User: What surface does this nanobody cover on its target, the major strawberry allergen Fra a 1-2-like protein from Malania oleifera?

Target: MGVMRYSQENTSPVPPARFYRALIRDAHKLVPKLLPAATKSIEILQRVGGAHGTILLICFSDGKQAKHRFDAMDDEKYVCRYTLIEGEVLKSGIESIVYETKFEALADGGSICKRTVEVNATLGAEIQEEEIKASNERAEQLYKAVEAYLLENLTAYA

Starting nanobody: QVQLVESGGGLVQTGGSLRLSCAASGRSLSLYSMGWFRQAPGKEREFVSSISSSGNIEFYANSVKGRFTISRDNAKNTVYLQMNSLKAEDTAVYYCAATDKSSTRLFTEEYFDYWGQGTQVTVSS

Here is the predicted structure of the unmutated complex.
Amino acid sequence: MGVMRYSQENTSPVPPARFYRALIRDAHKLVPKLLPAATKSIEILQRVGGAHGTILLICFSDGKQAKHRFDAMDDEKYVCRYTLIEGEVLKSGIESIVYETKFEALADGGSICKRTVEVNATLGAEIQEEEIKASNERAEQLYKAVEAYLLENLTAYA
Amino acid sequence: QVQLVESGGGLVQTGGSLRLSCAASGRSLSLYSMGWFRQAPGKEREFVSSISSSGNIEFYANSVKGRFTISRDNAKNTVYLQMNSLKAEDTAVYYCAATDKSSTRLFTEEYFDYWGQGTQVTVSS
């Protein structure tokens, strides 16, 4: 048993509260609008009033699906942690994938976004760097799309 | 080709910390994924942690997750293992290893071609 961990950081002139609200809190509405070629819909399957237990169904435009369960959501610290509980990537010795996104303020009024992905797998599992790069590129595309929207719509999520 | 020398081992109490270093010579570490393995007396050598050549992908055995952190500094041609919250079962000889192969199996000993001589870590109660 082992864990693979990868991380990425992005900076933006957008304040952390605005970015967190758009990318984390309102993602189920905003993401399909901004990236319709990739994401058809995001549905709330199980609403839990609070930080954990809420389950989202992500329907991709290619017909594939995934389910995320929120493990923690902290609106004061702009942190979200969630687990992929269903999806095609959960195969071949991959037991779980846990995501964390955190926004922190920069002195100039912008934000830094820290993303961490932890893949829990058997030691015999094959994890190709190309698959990790592709996943990271999709997350980057989403981040940039939300950033562009917020920069073009200065009062959104204010 | 690449030669690896570990340092930073020693005696430390339970709950303490150590930082291991693995200095490389002969070749630039930027071409290599790097790993740490350990062998306790009477046991087979086991995977501890590894890091991709880019530095963006880190692997950890579950026994060290949350306590150990691997990092690399390609400018200094060195890889590090920060070991915190040490336990008696962490007592072992720690080996640094390198591979220029793809990173599909960075926790498999057979995947690594180049090895250091090891450094002893002893955790006492």

Model: It covers the target's N-terminal strand and the loop leading into the helix at E129. The binder's CDR2 and adjoining framework run along the strand, with E58 and Y60 pairing backbone to backbone with target R5 and V3, while CDR3 meets the loop. Numbering is sequential along each chain. Every structure and outcome here is computed, not measured.

User: Is the binder worse after T104→S in CDR3?

Model: No, it is predicted to bind about the same. Serine still rests against target I127, though threonine's backbone hydrogen bond to that residue disappears. Neither that bond nor the methyl group seems essential, and the starting design remains the incumbent.

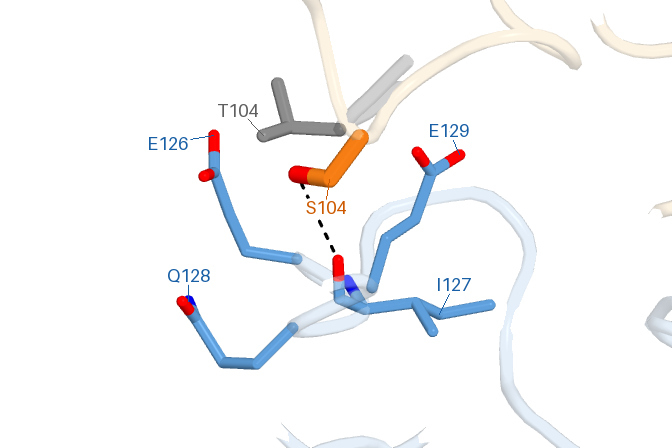
T104→S near target I127 and Q128, with the old side chain gray, the new one orange and target residues blue. Throughout, dashed lines are the polar contacts of just the one model drawn; the text counts only contacts that most of the models share.

User: Would N56→S + I57→N + F59→S in CDR2 mature affinity?

Model: No, predicted affinity erodes sharply, and the candidate has no reliable pose. Binder N56 only grazes the strand, but I57 covers target M4 and Y6, and F59 covers M4. Small polar replacements probably strip away that hydrophobic cover, though no change is tested alone.

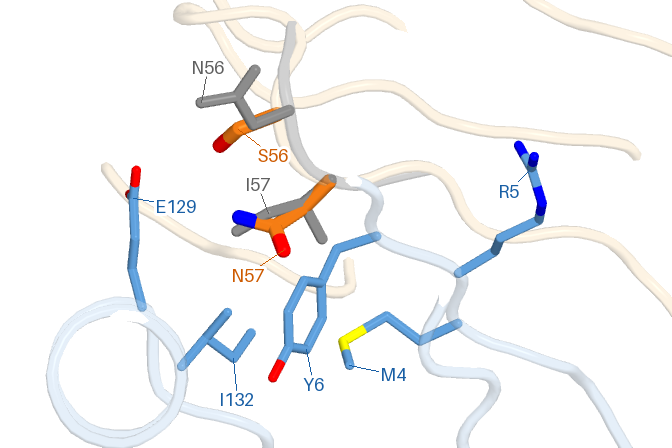
I57→N and N56→S overlaid on the incumbent's pose, near target M4, R5 and Y6.

User: True or false: I57→L + E58→M + F59→Y strengthens binding.

Model: False; predicted binding gets far weaker, with no dependable pose. Methionine cannot keep binder E58's salt bridge to target R5, and the neighbors touching M4 change shape or polarity. Any of these could contribute.

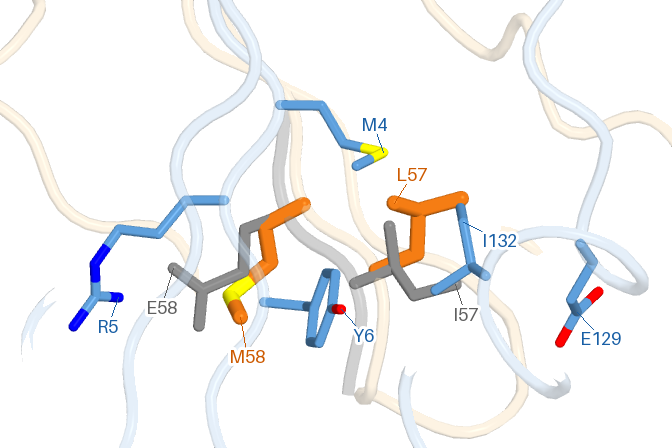
I57→L and E58→M overlaid on the incumbent's pose, near target M4, R5 and Y6.

User: Does F107→Y in CDR3 make a worse binder?

Model: No, it is predicted to bind better and becomes the incumbent. The pose shifts, and the ring trades target L123 for M1. Binder Y60 gains a backbone hydrogen bond with target G2, which may outweigh the losses: binder N62 leaves M1, R105 leaves E126, and K65 loses its salt bridge to E118.

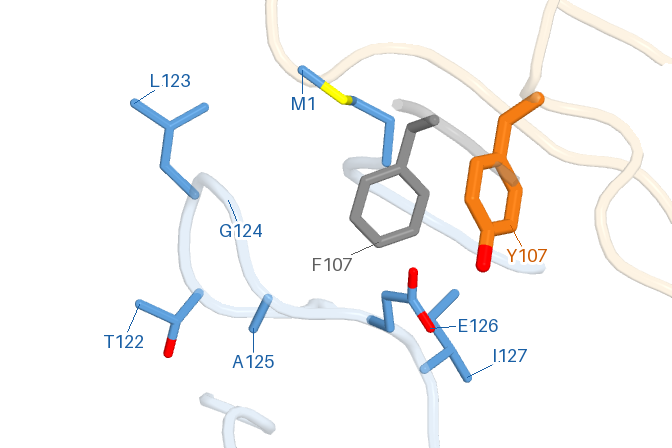
F107→Y near target M1, L123 and E126.

User: Would F59→W count as affinity maturation?

Model: No, predicted affinity erodes, so the incumbent stays. Tryptophan lies against target M4 just as phenylalanine does, and the contacts do not explain the drop.

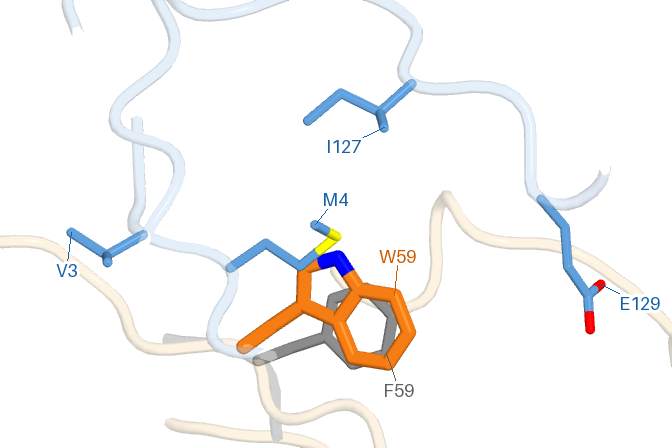
F59→W near target M4, I127 and E129.

User: True or false: S52→N in CDR2 strengthens binding.

Model: False; predicted binding is essentially unchanged. Neither residue keeps steady contact with the target, and the change is not kept.

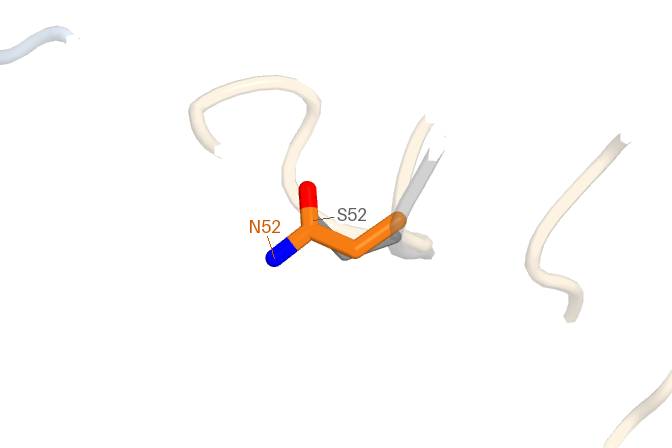
S52→N, with no target residue close enough to be drawn.

User: Is the binder worse with S52→N + F59→W together?

Model: No, it is predicted to bind about the same, so the incumbent holds. W59 now reaches target I127 as well as M4, and binder K65 gains a hydrogen bond to target N120. N52 still makes no steady contact, yet seems to offset tryptophan's cost, perhaps by adjusting CDR2.

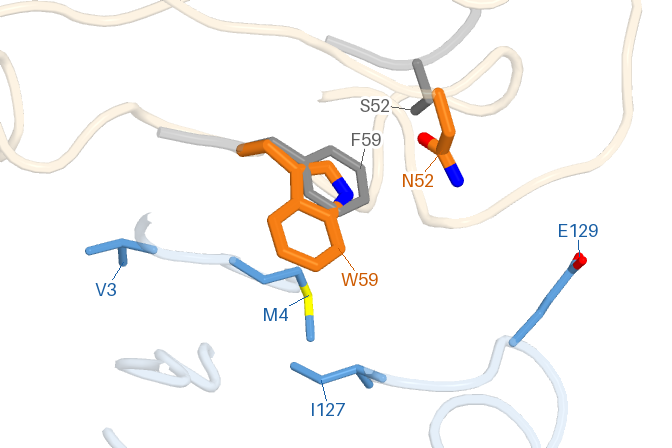
F59→W and S52→N, with target M4, I127 and E129.

User: Would I57→V + S103→E be affinity-maturing?

Model: Yes, predicted affinity matures, and this candidate takes over. The incumbent's I57 touches only target Y6, whereas the shorter valine fits against both M4 and Y6. In CDR3, S103 has no steady partner and E103 merely brushes target E129. Binder K65 gains a hydrogen bond to N120, and R105 a backbone hydrogen bond to E129. Neither change can be credited separately.

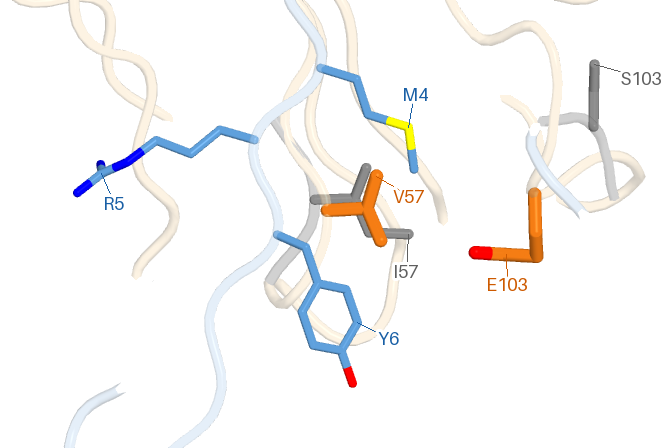
I57→V and S103→E, with target M4, R5 and Y6.

User: True or false: N56→Y + R105→P + Y107→V strengthens binding.

Model: False; predicted binding is far weaker, and no trustworthy pose emerges. In the incumbent, N56 pairs with target S7 through the backbone, R105 forms a salt bridge with E126, and Y107 rests on M1. Proline removes the charge and constrains CDR3, while valine has less reach than tyrosine, so both sides of the interface may suffer.

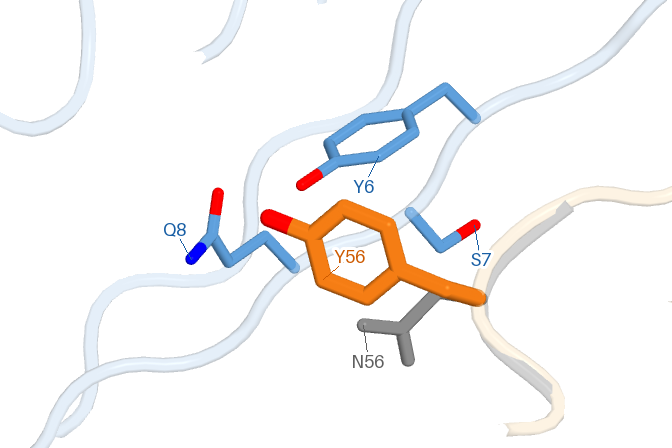
N56→Y overlaid on the incumbent's pose, near target Y6, S7 and Q8.

User: Is the binder worse after N56→I alone?

Model: Yes, it is predicted to bind far worse. Isoleucine only skims the target, losing the backbone bond to S7. Binder Y60 also loses its bond to G2, and F59 leaves M1 and E129, despite new contacts from binder V57, N62 and T104. Asparagine may support a backbone shape that keeps the strands paired.

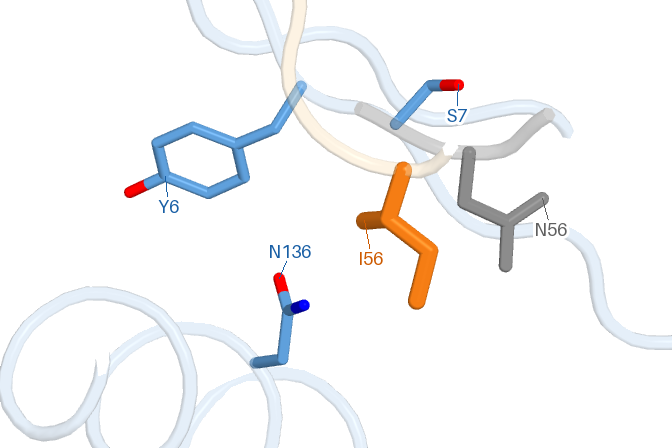
N56→I near target Y6, S7 and N136.

User: Would N56→D + V57→D + R105→V mature affinity?

Model: No, predicted affinity falls steeply, leaving no reliable pose. The candidate alters the residue paired with target S7, puts a charge against hydrophobic M4 and Y6, and removes the salt bridge to E126. Each is a plausible cost.

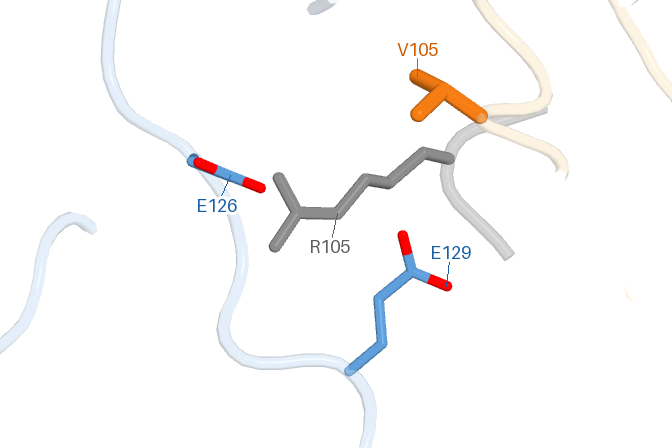
R105→V overlaid on the incumbent's pose, near target E126 and E129.

User: True or false: N56→G + Y107→W strengthens binding.

Model: False; predicted binding gets much weaker. Glycine loses the pairing with target S7, while tryptophan leaves M1 to lie on L123 and hydrogen-bond to its backbone. Binder T104 gains contact with E129, but F59 and Y60 suffer the same losses as with N56→I. That echo points toward position 56, without clearing tryptophan.

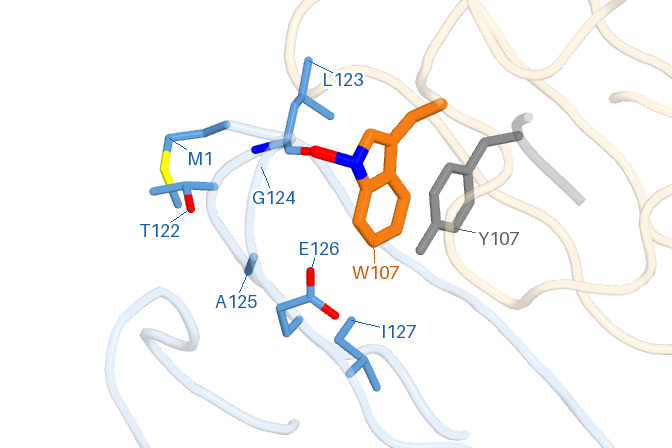
Y107→W near target M1, L123 and E126.

User: Does N56→Y + F59→K + Y107→R give a worse binder?

Model: Yes, a far worse one by prediction, with no credible pose. Binder F59 lies against target M1, M4 and E129, and Y107 against M1. Flexible, charged side chains probably cover those methionines poorly, and the asparagine paired with S7 is gone too.

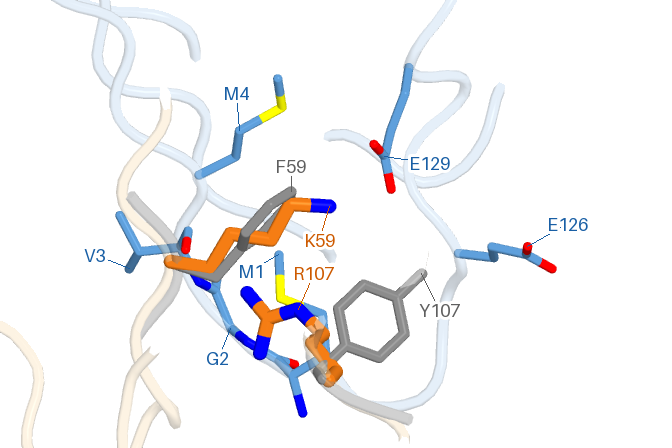
F59→K and Y107→R overlaid on the incumbent's pose, near target M1, M4 and E126.

User: Would R105→G on its own mature affinity?

Model: No, predicted affinity erodes heavily, and the pose becomes uncertain. Arginine lies along target E126, pairs with its charge and makes a backbone hydrogen bond to E129. Glycine offers no side chain and may loosen CDR3, which suggests this position is an anchor.

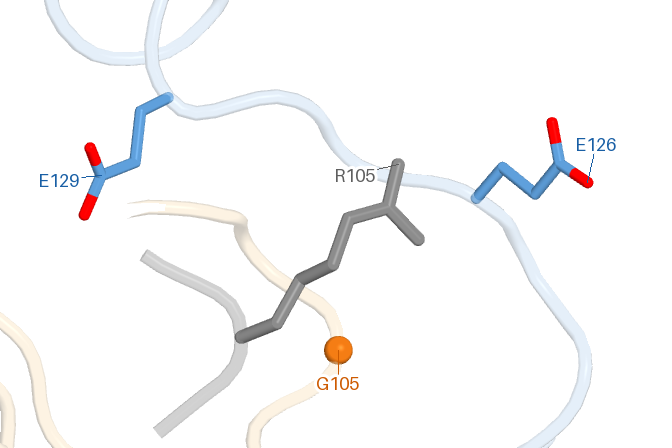
R105→G near target E126 and E129.

User: True or false: E58→I + R105→I + Y107→E strengthens binding.

Model: False; predicted binding is far weaker, without a dependable pose. The salt bridges to target R5 and E126 become impossible, and glutamate replaces the ring on M1, close to acidic E126. Their separate costs are unknown.

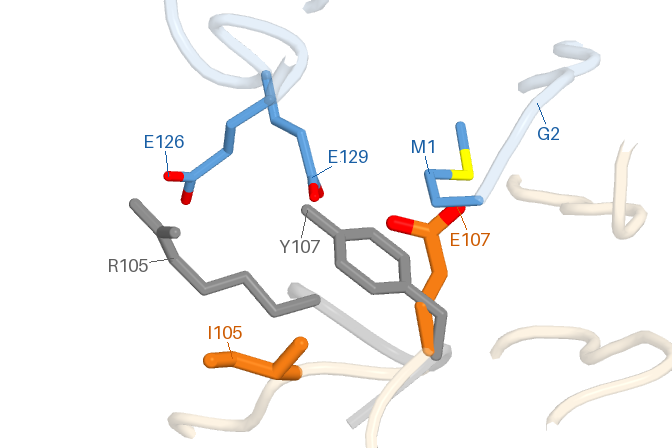
R105→I and Y107→E overlaid on the incumbent's pose, near target M1, E126 and E129.

User: Is the binder worse after F59→V?

Model: No, it is predicted to bind about the same, and the incumbent stays. Valine keeps target M4 and trades M1 and E129 for L123. Binder T104 picks up E129, while V57 loses M4. A ring appears optional here, with a smaller hydrophobic group serving about as well.

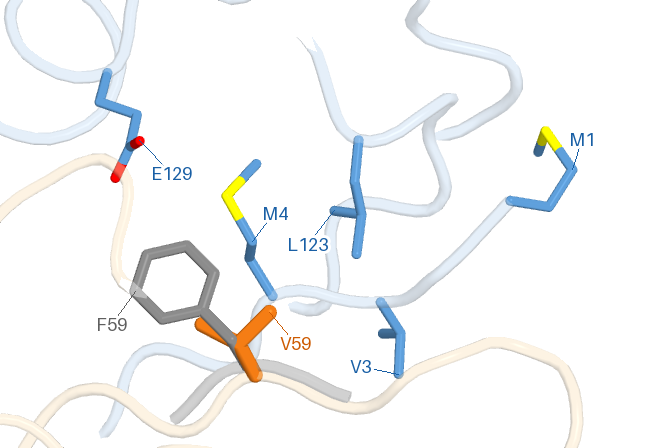
F59→V near target M1, M4 and L123.

User: Would S52→N + F59→W + R105→Y be affinity-maturing?

Model: Yes, predicted affinity matures, making this the incumbent. Binder N52 still has no steady contact. W59 keeps phenylalanine's partners and adds a hydrogen bond to target E129. Y105 gives up the salt bridge but spreads across E126, E129 and E130, hydrogen-bonding to E130 and to E129's backbone. Binder K65 loses its bond to N120. The other changes were neutral together earlier, so tyrosine may drive the gain, but it is never tested alone.

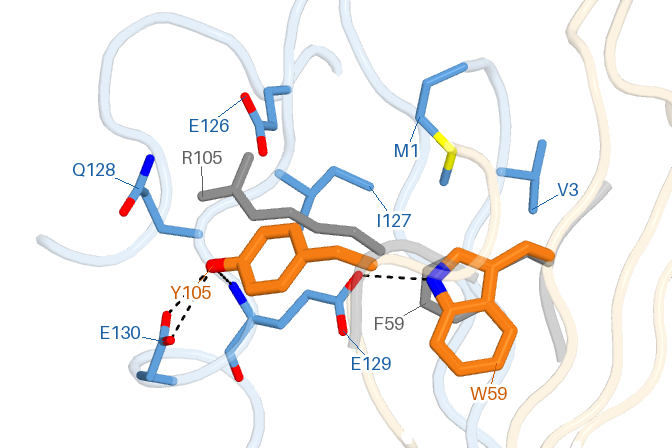
R105→Y and F59→W near target M1, E126, E129 and E130.

User: Which design is best overall?

Model: That last candidate, carrying S52→N + I57→V + F59→W + S103→E + R105→Y + F107→Y. It is predicted to bind far better than the start, with a confidently modelled interface.

Final nanobody: QVQLVESGGGLVQTGGSLRLSCAASGRSLSLYSMGWFRQAPGKEREFVSSINSSGNVEWYANSVKGRFTISRDNAKNTVYLQMNSLKAEDTAVYYCAATDKSETYLYTEEYFDYWGQGTQVTVSS

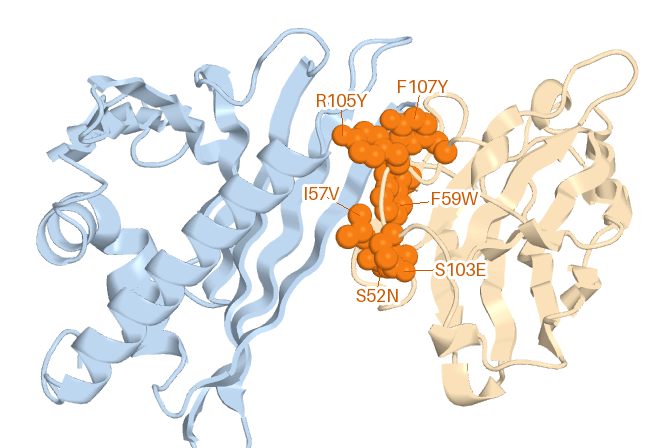
The final complex, with the target pale blue, the binder pale orange and side chains that differ from the start as orange spheres.

User: What does this target want from a binder?

Model: The predictions favor backbone pairing along its N-terminal strand: binder N56 with target S7, E58 with R5, and Y60 with G2 and V3. They favor asparagine at 56, a compact hydrophobic residue at 57 against M4 and Y6, and glutamate at 58 for R5's charge, although E58 is never changed alone. Position 59 suits a hydrophobic side chain on M4, with tryptophan tolerated only alongside N52 in these candidates.

In CDR3, they favor a large hydrogen-bonding side chain at 105, arginine or the final tyrosine, against the target's acidic E126, E129 and E130. Tyrosine at 107 rests on M1 and, in the final design, hydrogen-bonds to E126.

They argue against replacing N56 or putting glycine at 105. Less certainly, since these changes come in groups, they disfavor small polar or charged residues at 57 and 59, aliphatic residues or proline at 105, and losing the ring at 107.